Substitutions in a nanobody against phosphinothricin acetyltransferase

The target was phosphinothricin acetyltransferase from Lactobacillaceae.

Target sequence: MLSFRPALRTDFERITTIYNQAIQHGNITADLVPETPQQRMVALEEHLDNFHYPLLVLVDDHEVIGYGYLSTYNIRPGYQQTAEVSYYLDMAYRGQGLGTKILRRLLAIAQDQGFDNLVATTFSVNTASNHLLLKHGFTLWGELPNIARNQHGDLLSQQLYGLYLK

Starting nanobody, numbered sequentially along the chain: QVQLQESGGGLVQAGGSLRLSCAASGSSSSPRNMGWYRQAPGKEREFVAGIFGASIIMYADSVKGRFTISRDNDTVYLQMNSLKPEDTAVYYCAAAPPGQYVKRAGSNYWGQGTQVTVSS

The two are predicted to dock like this:
């Protein structure tokens, strides 16, 4: 049975395993070195105990199989109506529509919170995530060419996807 | 500043029930998200249950099926059934900052906590 809840600190063994899959993939995140659960917890600490910018886990029979969170887009007060969405799925569970479930839950929370816009940042080569965003009404708002390199030295272009909620 | 006032804690035997309530006040806008955390001695505060916006309800795995969160305007309730000694903790009401646009800091507002003790 699938369910969502805010993350517990004990979830970080699984959250980190999932994130390290994205690191190993090389075209999903700009982090290049696998992390410990403590390192990932520090990176996401602001989302713990935070109902406005929550970190959510997707749980299947008590196993965390994915996660996602809302972030401020920018710390300056004029951007407070805009949130950024991030999500990750255990690669063993891909191809089953589960990324859709994570994204839809975050969209519902962002809409209920009264955000005007969501943004998502991906690499252009991350076609699975890009297609998921486009399927849910995001459109490409911008691109930064050749802004990063993966662990193999390949150049990565960053894409900014946006969605109006109002 | 939003203020959160909890009530309903106490001592109860295992298998029993308690109902916690939390009233939000001190702001012209109601908090959109409210819920409950708990902290047992020597442990970190952990999420228990939350209502996000109008209709999204989430529970920690350890309480699902036994606890029910509900809301009436600015008051959130936690009905705790089939209580176990492991549920012994200080229960804290939490709320996101009120209003449509949240200050950059964004962190929850917290109540002072109410003690729940479940004896065997």
């Amino acid at each position: 049975m699938l369910s969502f809840r805010p993350a517990l600190r004990t979830d970080f063994e699984r959250i980190t395993t999932i994130y390290n899959q994205a690191i190993q993939h090389g075209n999903i995140t700009a982090d290049l070195v696998p992390e410990t659960p403590q390192q990932r917890m520090v990176a996401l600490e602001e989302h713990l105990d935070n109902f406005h910018y929550p970190l959510l886990v997707l749980v299947d029979d008590h196993e965390v199989i994915g996660y996602g969170y809302l972030s401020t887009y920018n710390i300056r007060p004029g951007y407070q109506q805009t949130a950024e969405v991030s999500y990750y799925l255990d690669m063993a569970y891909r191809g089953q529509g589960l990324g859709t479930k994570i994204l839809r839950r975050l969209l519902a929370i962002a809409q209920d919170q009264g955000f005007d816009n969501l943004v998502a940042t991906t690499f252009s080569v991350n076609t699975a995530s890009n297609h998921l965003l486009l399927k849910h009404g995001f459109t490409l708002w911008g691109e930064l060419p050749n802004i990063a390199r993966n662990q193999h030295g390949d150049l990565l272009s960053q894409q900014l996807y946006g969605l109006y909620l109002k | 500043q939003v203020q959160l006032q909890e009530s309903g804690g106490g001592l109860v035997q295992a298998g029993g029930s308690l109902r916690l309530s939390c009233a939000a006040s001190g702001s012209s806008s109601s908090p959109r998200n409210m819920g409950w955390y708990r902290q047992a001695p020597g442990k970190e505060r952990e999420f228990v249950a939350g209502i996000f916006g109008a209709s999204i309800i989430m529970y920690a795995d350890s309480v699902k099926g036994r606890f029910t969160i509900s809301r009436d305007n600015d008051t959130v309730y936690l009905q705790m059934n089939s209580l176990k000694p492991e549920d012994t903790a200080v229960y804290y009401c939490a709320a996101a900052p009120p209003g449509q646009y949240v200050k950059r800091a964004g962190s929850n507002y917290w109540g002072q906590g109410t003690q729940v003790t479940v004896s065997s």

All structures and binding outcomes described here were predicted, with no experimental measurements behind them.

(1) K103Y replaced a lysine in the binder's CDR3 that had no stable contact with the target. Per the predictions, it appeared to compromise binding. Y103 rested against target I75, but binder N108 lost its packing against target N50, so the new contact may have come at the cost of displacing the loop.

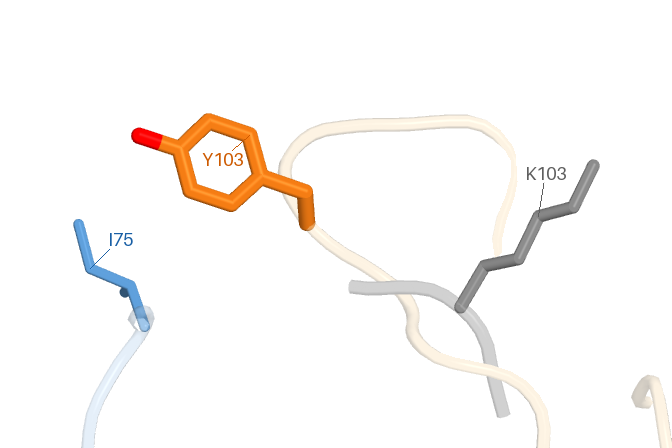
K103Y near target I75, with the old binder overlaid on the new pose (old side chain gray, new one orange, target residues blue). Only one of the repeated predictions is pictured each time, with dashes for its possible hydrogen bonds; the discussion ignores those that don't recur across predictions.

(2) M58Q/Y101V changed a CDR2 methionine that lay against target F4, R5, P6 and L56, and a CDR3 tyrosine that grazed target Q80. The pair rendered the binder far less potent in predicted binding. No reliable complex emerged, and this variant alone could not separate the effects of the two substitutions.

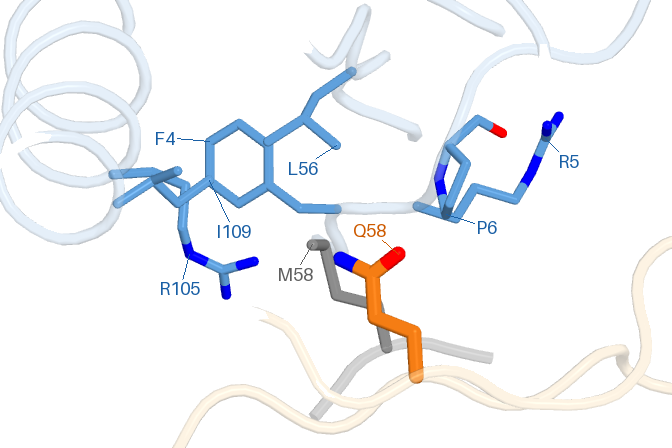
M58Q with target F4, R5, P6 and L56.

(3) F52Y added a hydroxyl to a CDR2 ring that packed against target F51. With it, the binder was expected to bind much less tightly. The variant could not be placed with confidence, possibly because the hydroxyl lacked room or a hydrogen-bond partner.

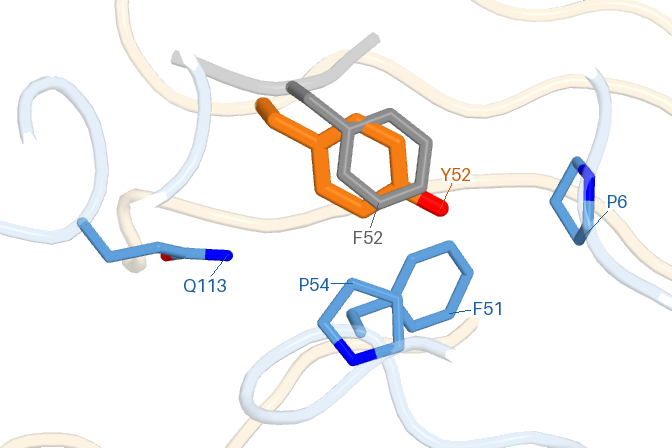
F52Y with target P6, F51, P54 and Q113.

(4) G53Y put a large ring in place of a CDR2 glycine that only brushed target D112. The variant showed sharply reduced binding in the model. Its placement was uncertain; the loop may need glycine's small size or backbone freedom.

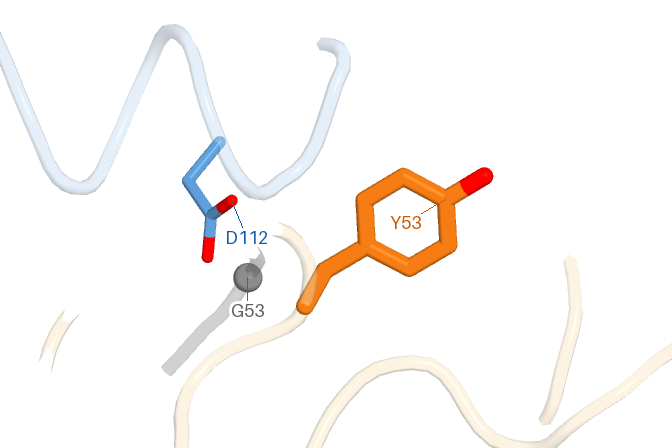
G53Y beside target D112.

(5) Y101S removed the CDR3 ring that lightly touched target Q80. The binder bearing it was predicted to engage the target far less tightly than the running best, still the starting design. No dependable binding mode was found. So light a contact hardly explained the loss, suggesting that the tyrosine also supported the loop's shape.

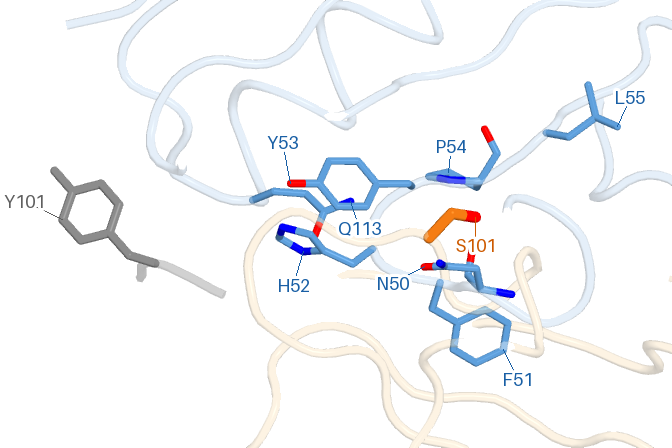
Y101S overlaid on the earlier design's pose, with target N50 through L55 and Q113.

(6) R32K exchanged a CDR1 arginine that packed against target Q113 and hydrogen-bonded to the backbone of target D112 and Q113. As computed, it appeared to boost binding, and the variant became the running best. K32 kept the packing and the positive charge but lost the hydrogen bonds, so the contacts did not explain the gain.

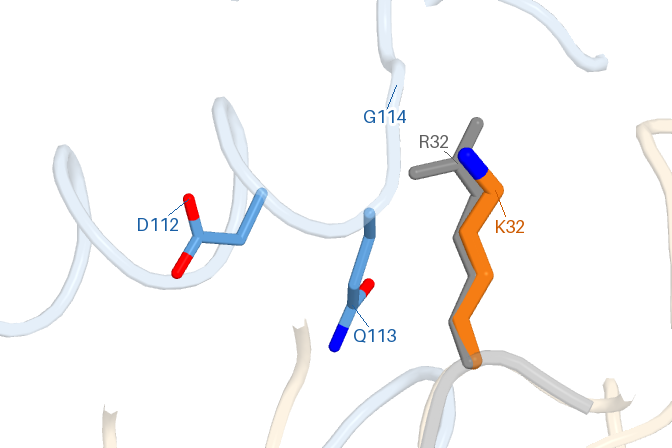
R32K with target D112, Q113 and G114.

(7) M58D, made on the R32K design, replaced the CDR2 methionine covering target F4, R5, P6 and L56. It rendered the modelled binder much less potent at binding the target. No convincing complex formed. A short, charged side chain probably suited this largely nonpolar patch poorly, despite target R5 nearby, consistent with the earlier variant carrying polar Q58.

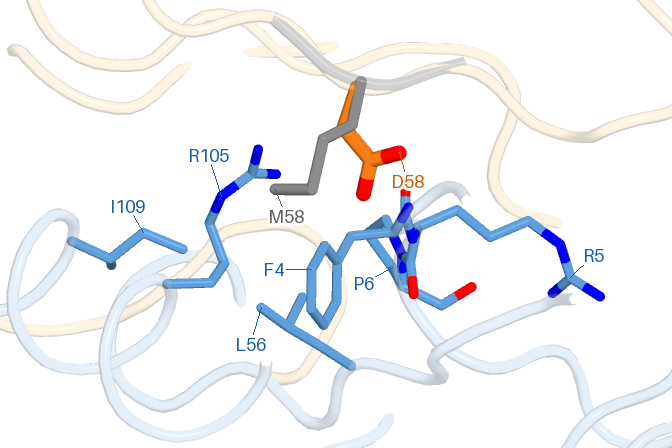
M58D overlaid on the earlier design's pose, with target F4, R5, P6 and L56.

(8) Y101L put an aliphatic side chain in place of the CDR3 tyrosine skimming target Q80. The binder was then expected to bind far less tightly. L101 still grazed target Q80, and the backbone of binder G106 gained a hydrogen bond to target N50, but binder V102 lost its packing against target H52. Hydrophobicity alone apparently could not hold the loop as tyrosine had.

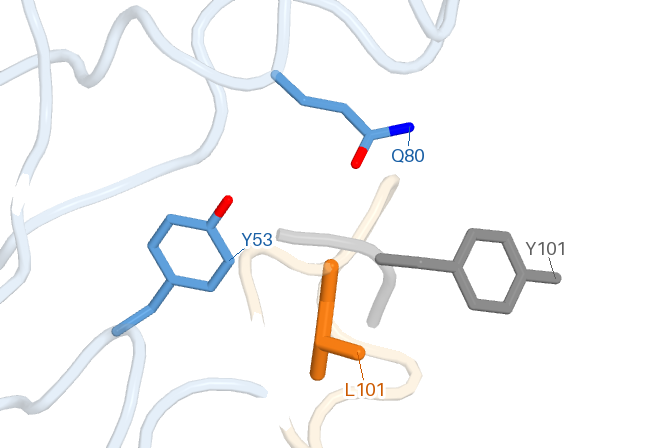
Y101L with target Y53 and Q80, the old binder overlaid on the new pose.

(9) M34F enlarged a CDR1 residue in marginal contact with target F51. The variant showed greatly reduced predicted binding. F34 remained marginal, while binder V102 lost its packing against target H52 and its backbone hydrogen bond to target Q80, and binder N108 no longer packed against target N50. This position usually faces a nanobody's core, so the ring may have disturbed CDR3 indirectly.

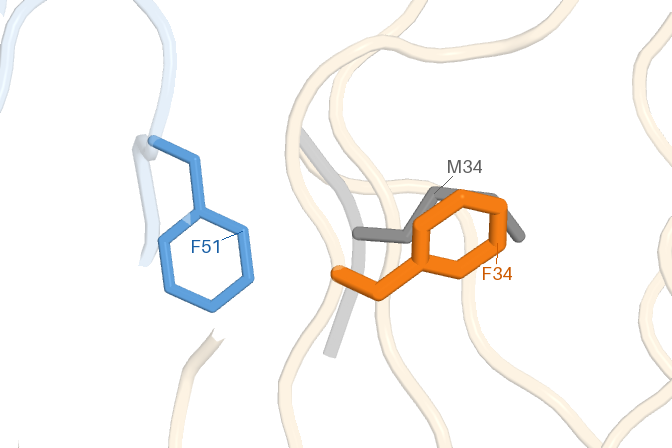
M34F near target F51.

(10) N33V/S107Q changed a CDR1 asparagine that packed against target F51 and hydrogen-bonded to its backbone, and a CDR3 serine that scarcely reached target N50. The binder bearing both was predicted to engage the target more tightly than the running best, and both were carried forward with R32K. V33 kept the packing without the hydrogen bond, and Q107 hydrogen-bonded to the backbone of target E46. A nonpolar neighbor for target F51, glutamine's longer reach, or both could have been responsible.

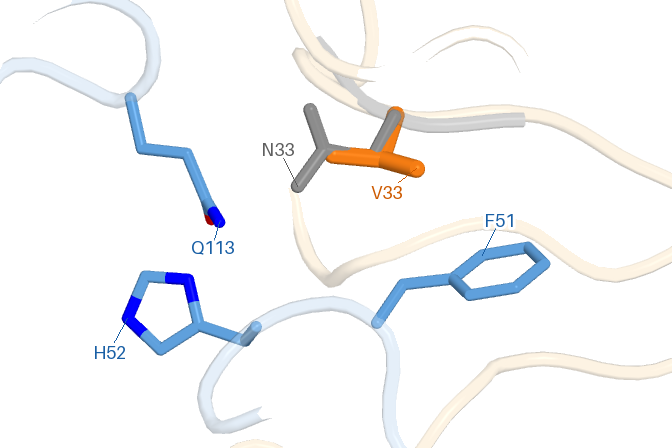
N33V with target F51, H52 and Q113.

(11) M34I introduced a branched side chain at the CDR1 position that grazed target F51. Per the predictions, it appeared to compromise binding severely. I34 stayed peripheral, and the backbone of binder A54 gained a hydrogen bond to target D112. However, binder K32 lost its packing against target Q113, and binder A105 and Q107 lost their hydrogen bonds to target N50 and E46, respectively. Like phenylalanine, isoleucine may have fitted poorly into a space suited to flexible methionine.

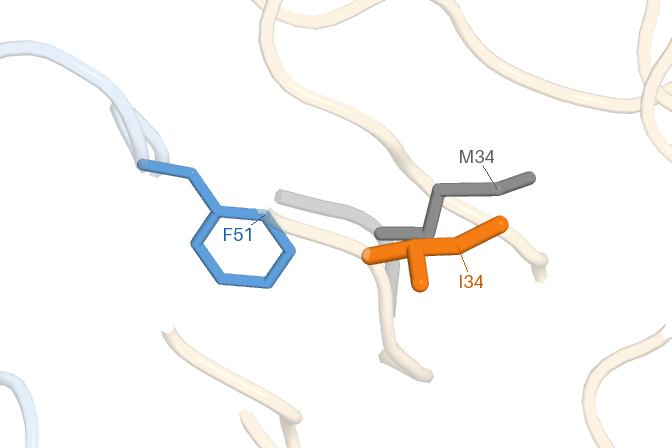
M34I near target F51.

(12) Y101H altered the CDR3 tyrosine, which in the running best now packed against target Q80. It rendered the binder less potent in computed binding. H101 only brushed target Q80, and binder Q107 lost its hydrogen bond to target E46. Together with the serine and leucine results, this suggested a need for tyrosine's large ring, which histidine only partly mimicked.

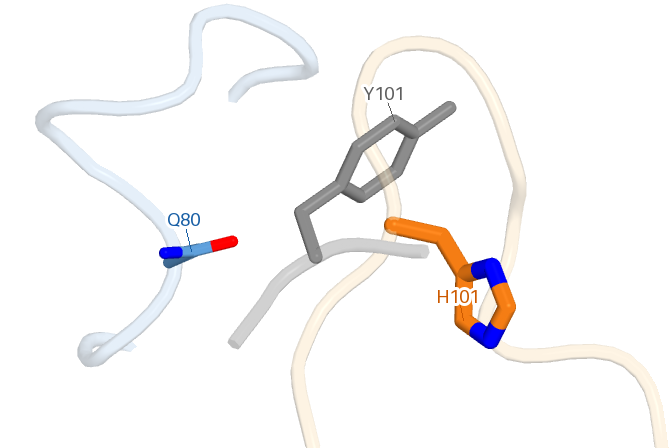
Y101H beside target Q80.

(13) V33L lengthened the CDR1 side chain resting against target F51. With it, the binder was expected to bind less tightly. L33 reached target F51, H52 and Q113, binder F52 gained packing against target P6, and the backbones of binder F52 and A54 hydrogen-bonded to target Q113 and D112, respectively. Binder K32 lost its packing against target Q113, and the salt bridges from binder E44 and R45 to target R9 and D49 broke. The extra bulk may have tilted the binder toward CDR2 at the framework's expense.

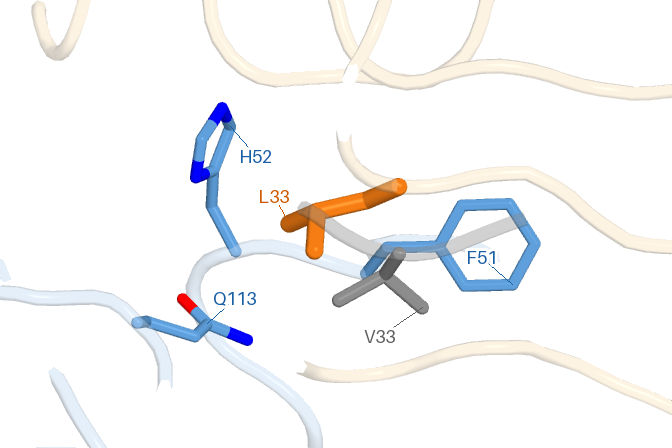
V33L with target F51, H52 and Q113.

(14) A94V enlarged an alanine at the base of CDR3 that sat against target F51. The variant showed much weaker modelled binding. No trustworthy complex was obtained, plausibly because valine crowded the space occupied by the target's ring.

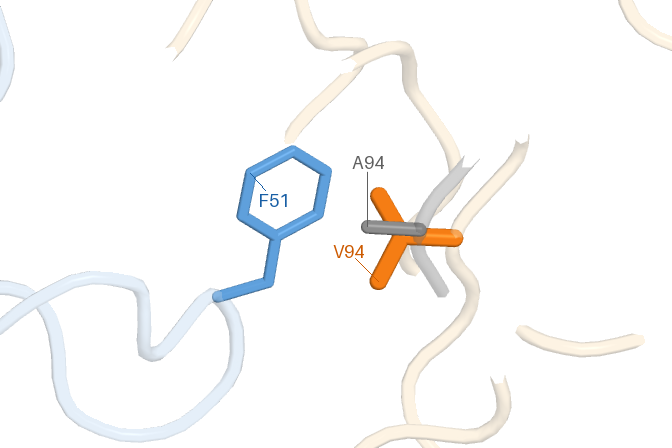
A94V beside target F51.

(15) G106N/N108G swapped two CDR3 residues. G106 had lightly touched target N50, H52 and Y53, while N108 had packed against target N50 and F51 and hydrogen-bonded to the backbone of target D49 and F51. The binder bearing the swap was predicted to engage the target far less tightly than the running best. Its position was unresolved. Removing the N108 side chain was a plausible cause, although losing glycine's flexibility at 106 could also have contributed.

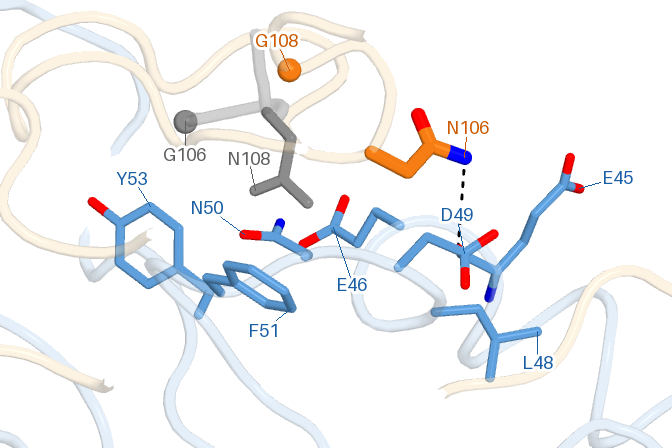
G106N/N108G with target E46, D49, N50, F51 and Y53.

(16) F52Y was made again, now in a background where the CDR2 phenylalanine contacted target F51 and P54. As modelled, it appeared to compromise binding greatly. Y52 kept only target F51, binder M58 lost its packing against target R5, and binder Q107 lost its hydrogen bond to target E46. The hydroxyl thus seemed poorly accommodated in both backgrounds.

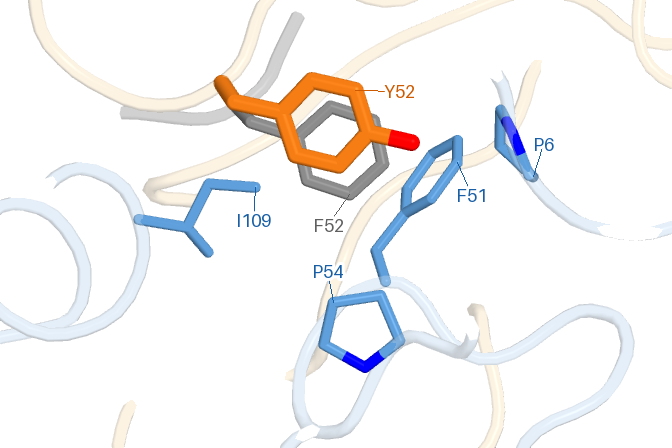
F52Y with target P6, F51, P54 and I109.

The best design overall was R32K/N33V/S107Q, which had a confidently modelled interface and far better predicted binding than the starting nanobody.

Final sequence: QVQLQESGGGLVQAGGSLRLSCAASGSSSSPKVMGWYRQAPGKEREFVAGIFGASIIMYADSVKGRFTISRDNDTVYLQMNSLKPEDTAVYYCAAAPPGQYVKRAGQNYWGQGTQVTVSS

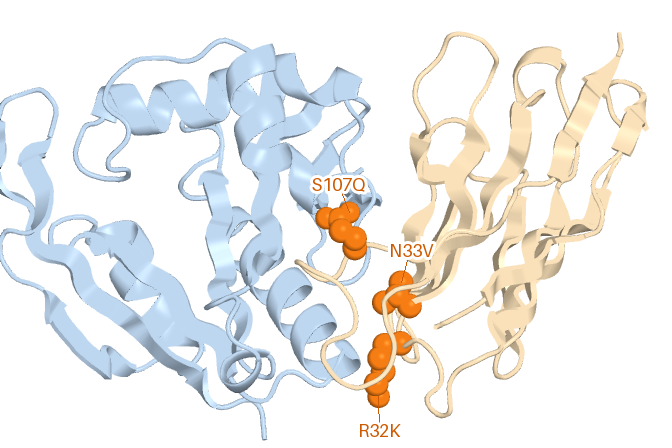
The final complex, with the target pale blue, the binder pale orange and the R32K/N33V/S107Q side chains as orange spheres.

The predictions favored a binder that surrounded target F51 with aromatic residues (Y37, F47 and F52) and small nonpolar ones (V33, A94 and A96), while binder N108 hydrogen-bonded to that loop's backbone. Hydrophobic binder M58 covered target F4, R5, P6 and L56, and binder I56 lay against target R105, A108 and I109. Binder E44, R45 and D61 formed salt bridges with target R9, D49 and R5, respectively, although these positions, like binder Y37, F47, I56 and A96, were never varied.

Elsewhere in the binder, the predictions favored lysine over arginine at 32, methionine at 34, glycine at 53, tyrosine at 101, and glutamine at 107 in combination with V33. They disfavored extra bulk at 33, 53 or 94, a hydroxyl on the ring at 52, aspartate at 58, tyrosine at 103 and the swap of 106 and 108. Added contacts did not ensure better predicted binding, and residues with little target contact were often costly to replace.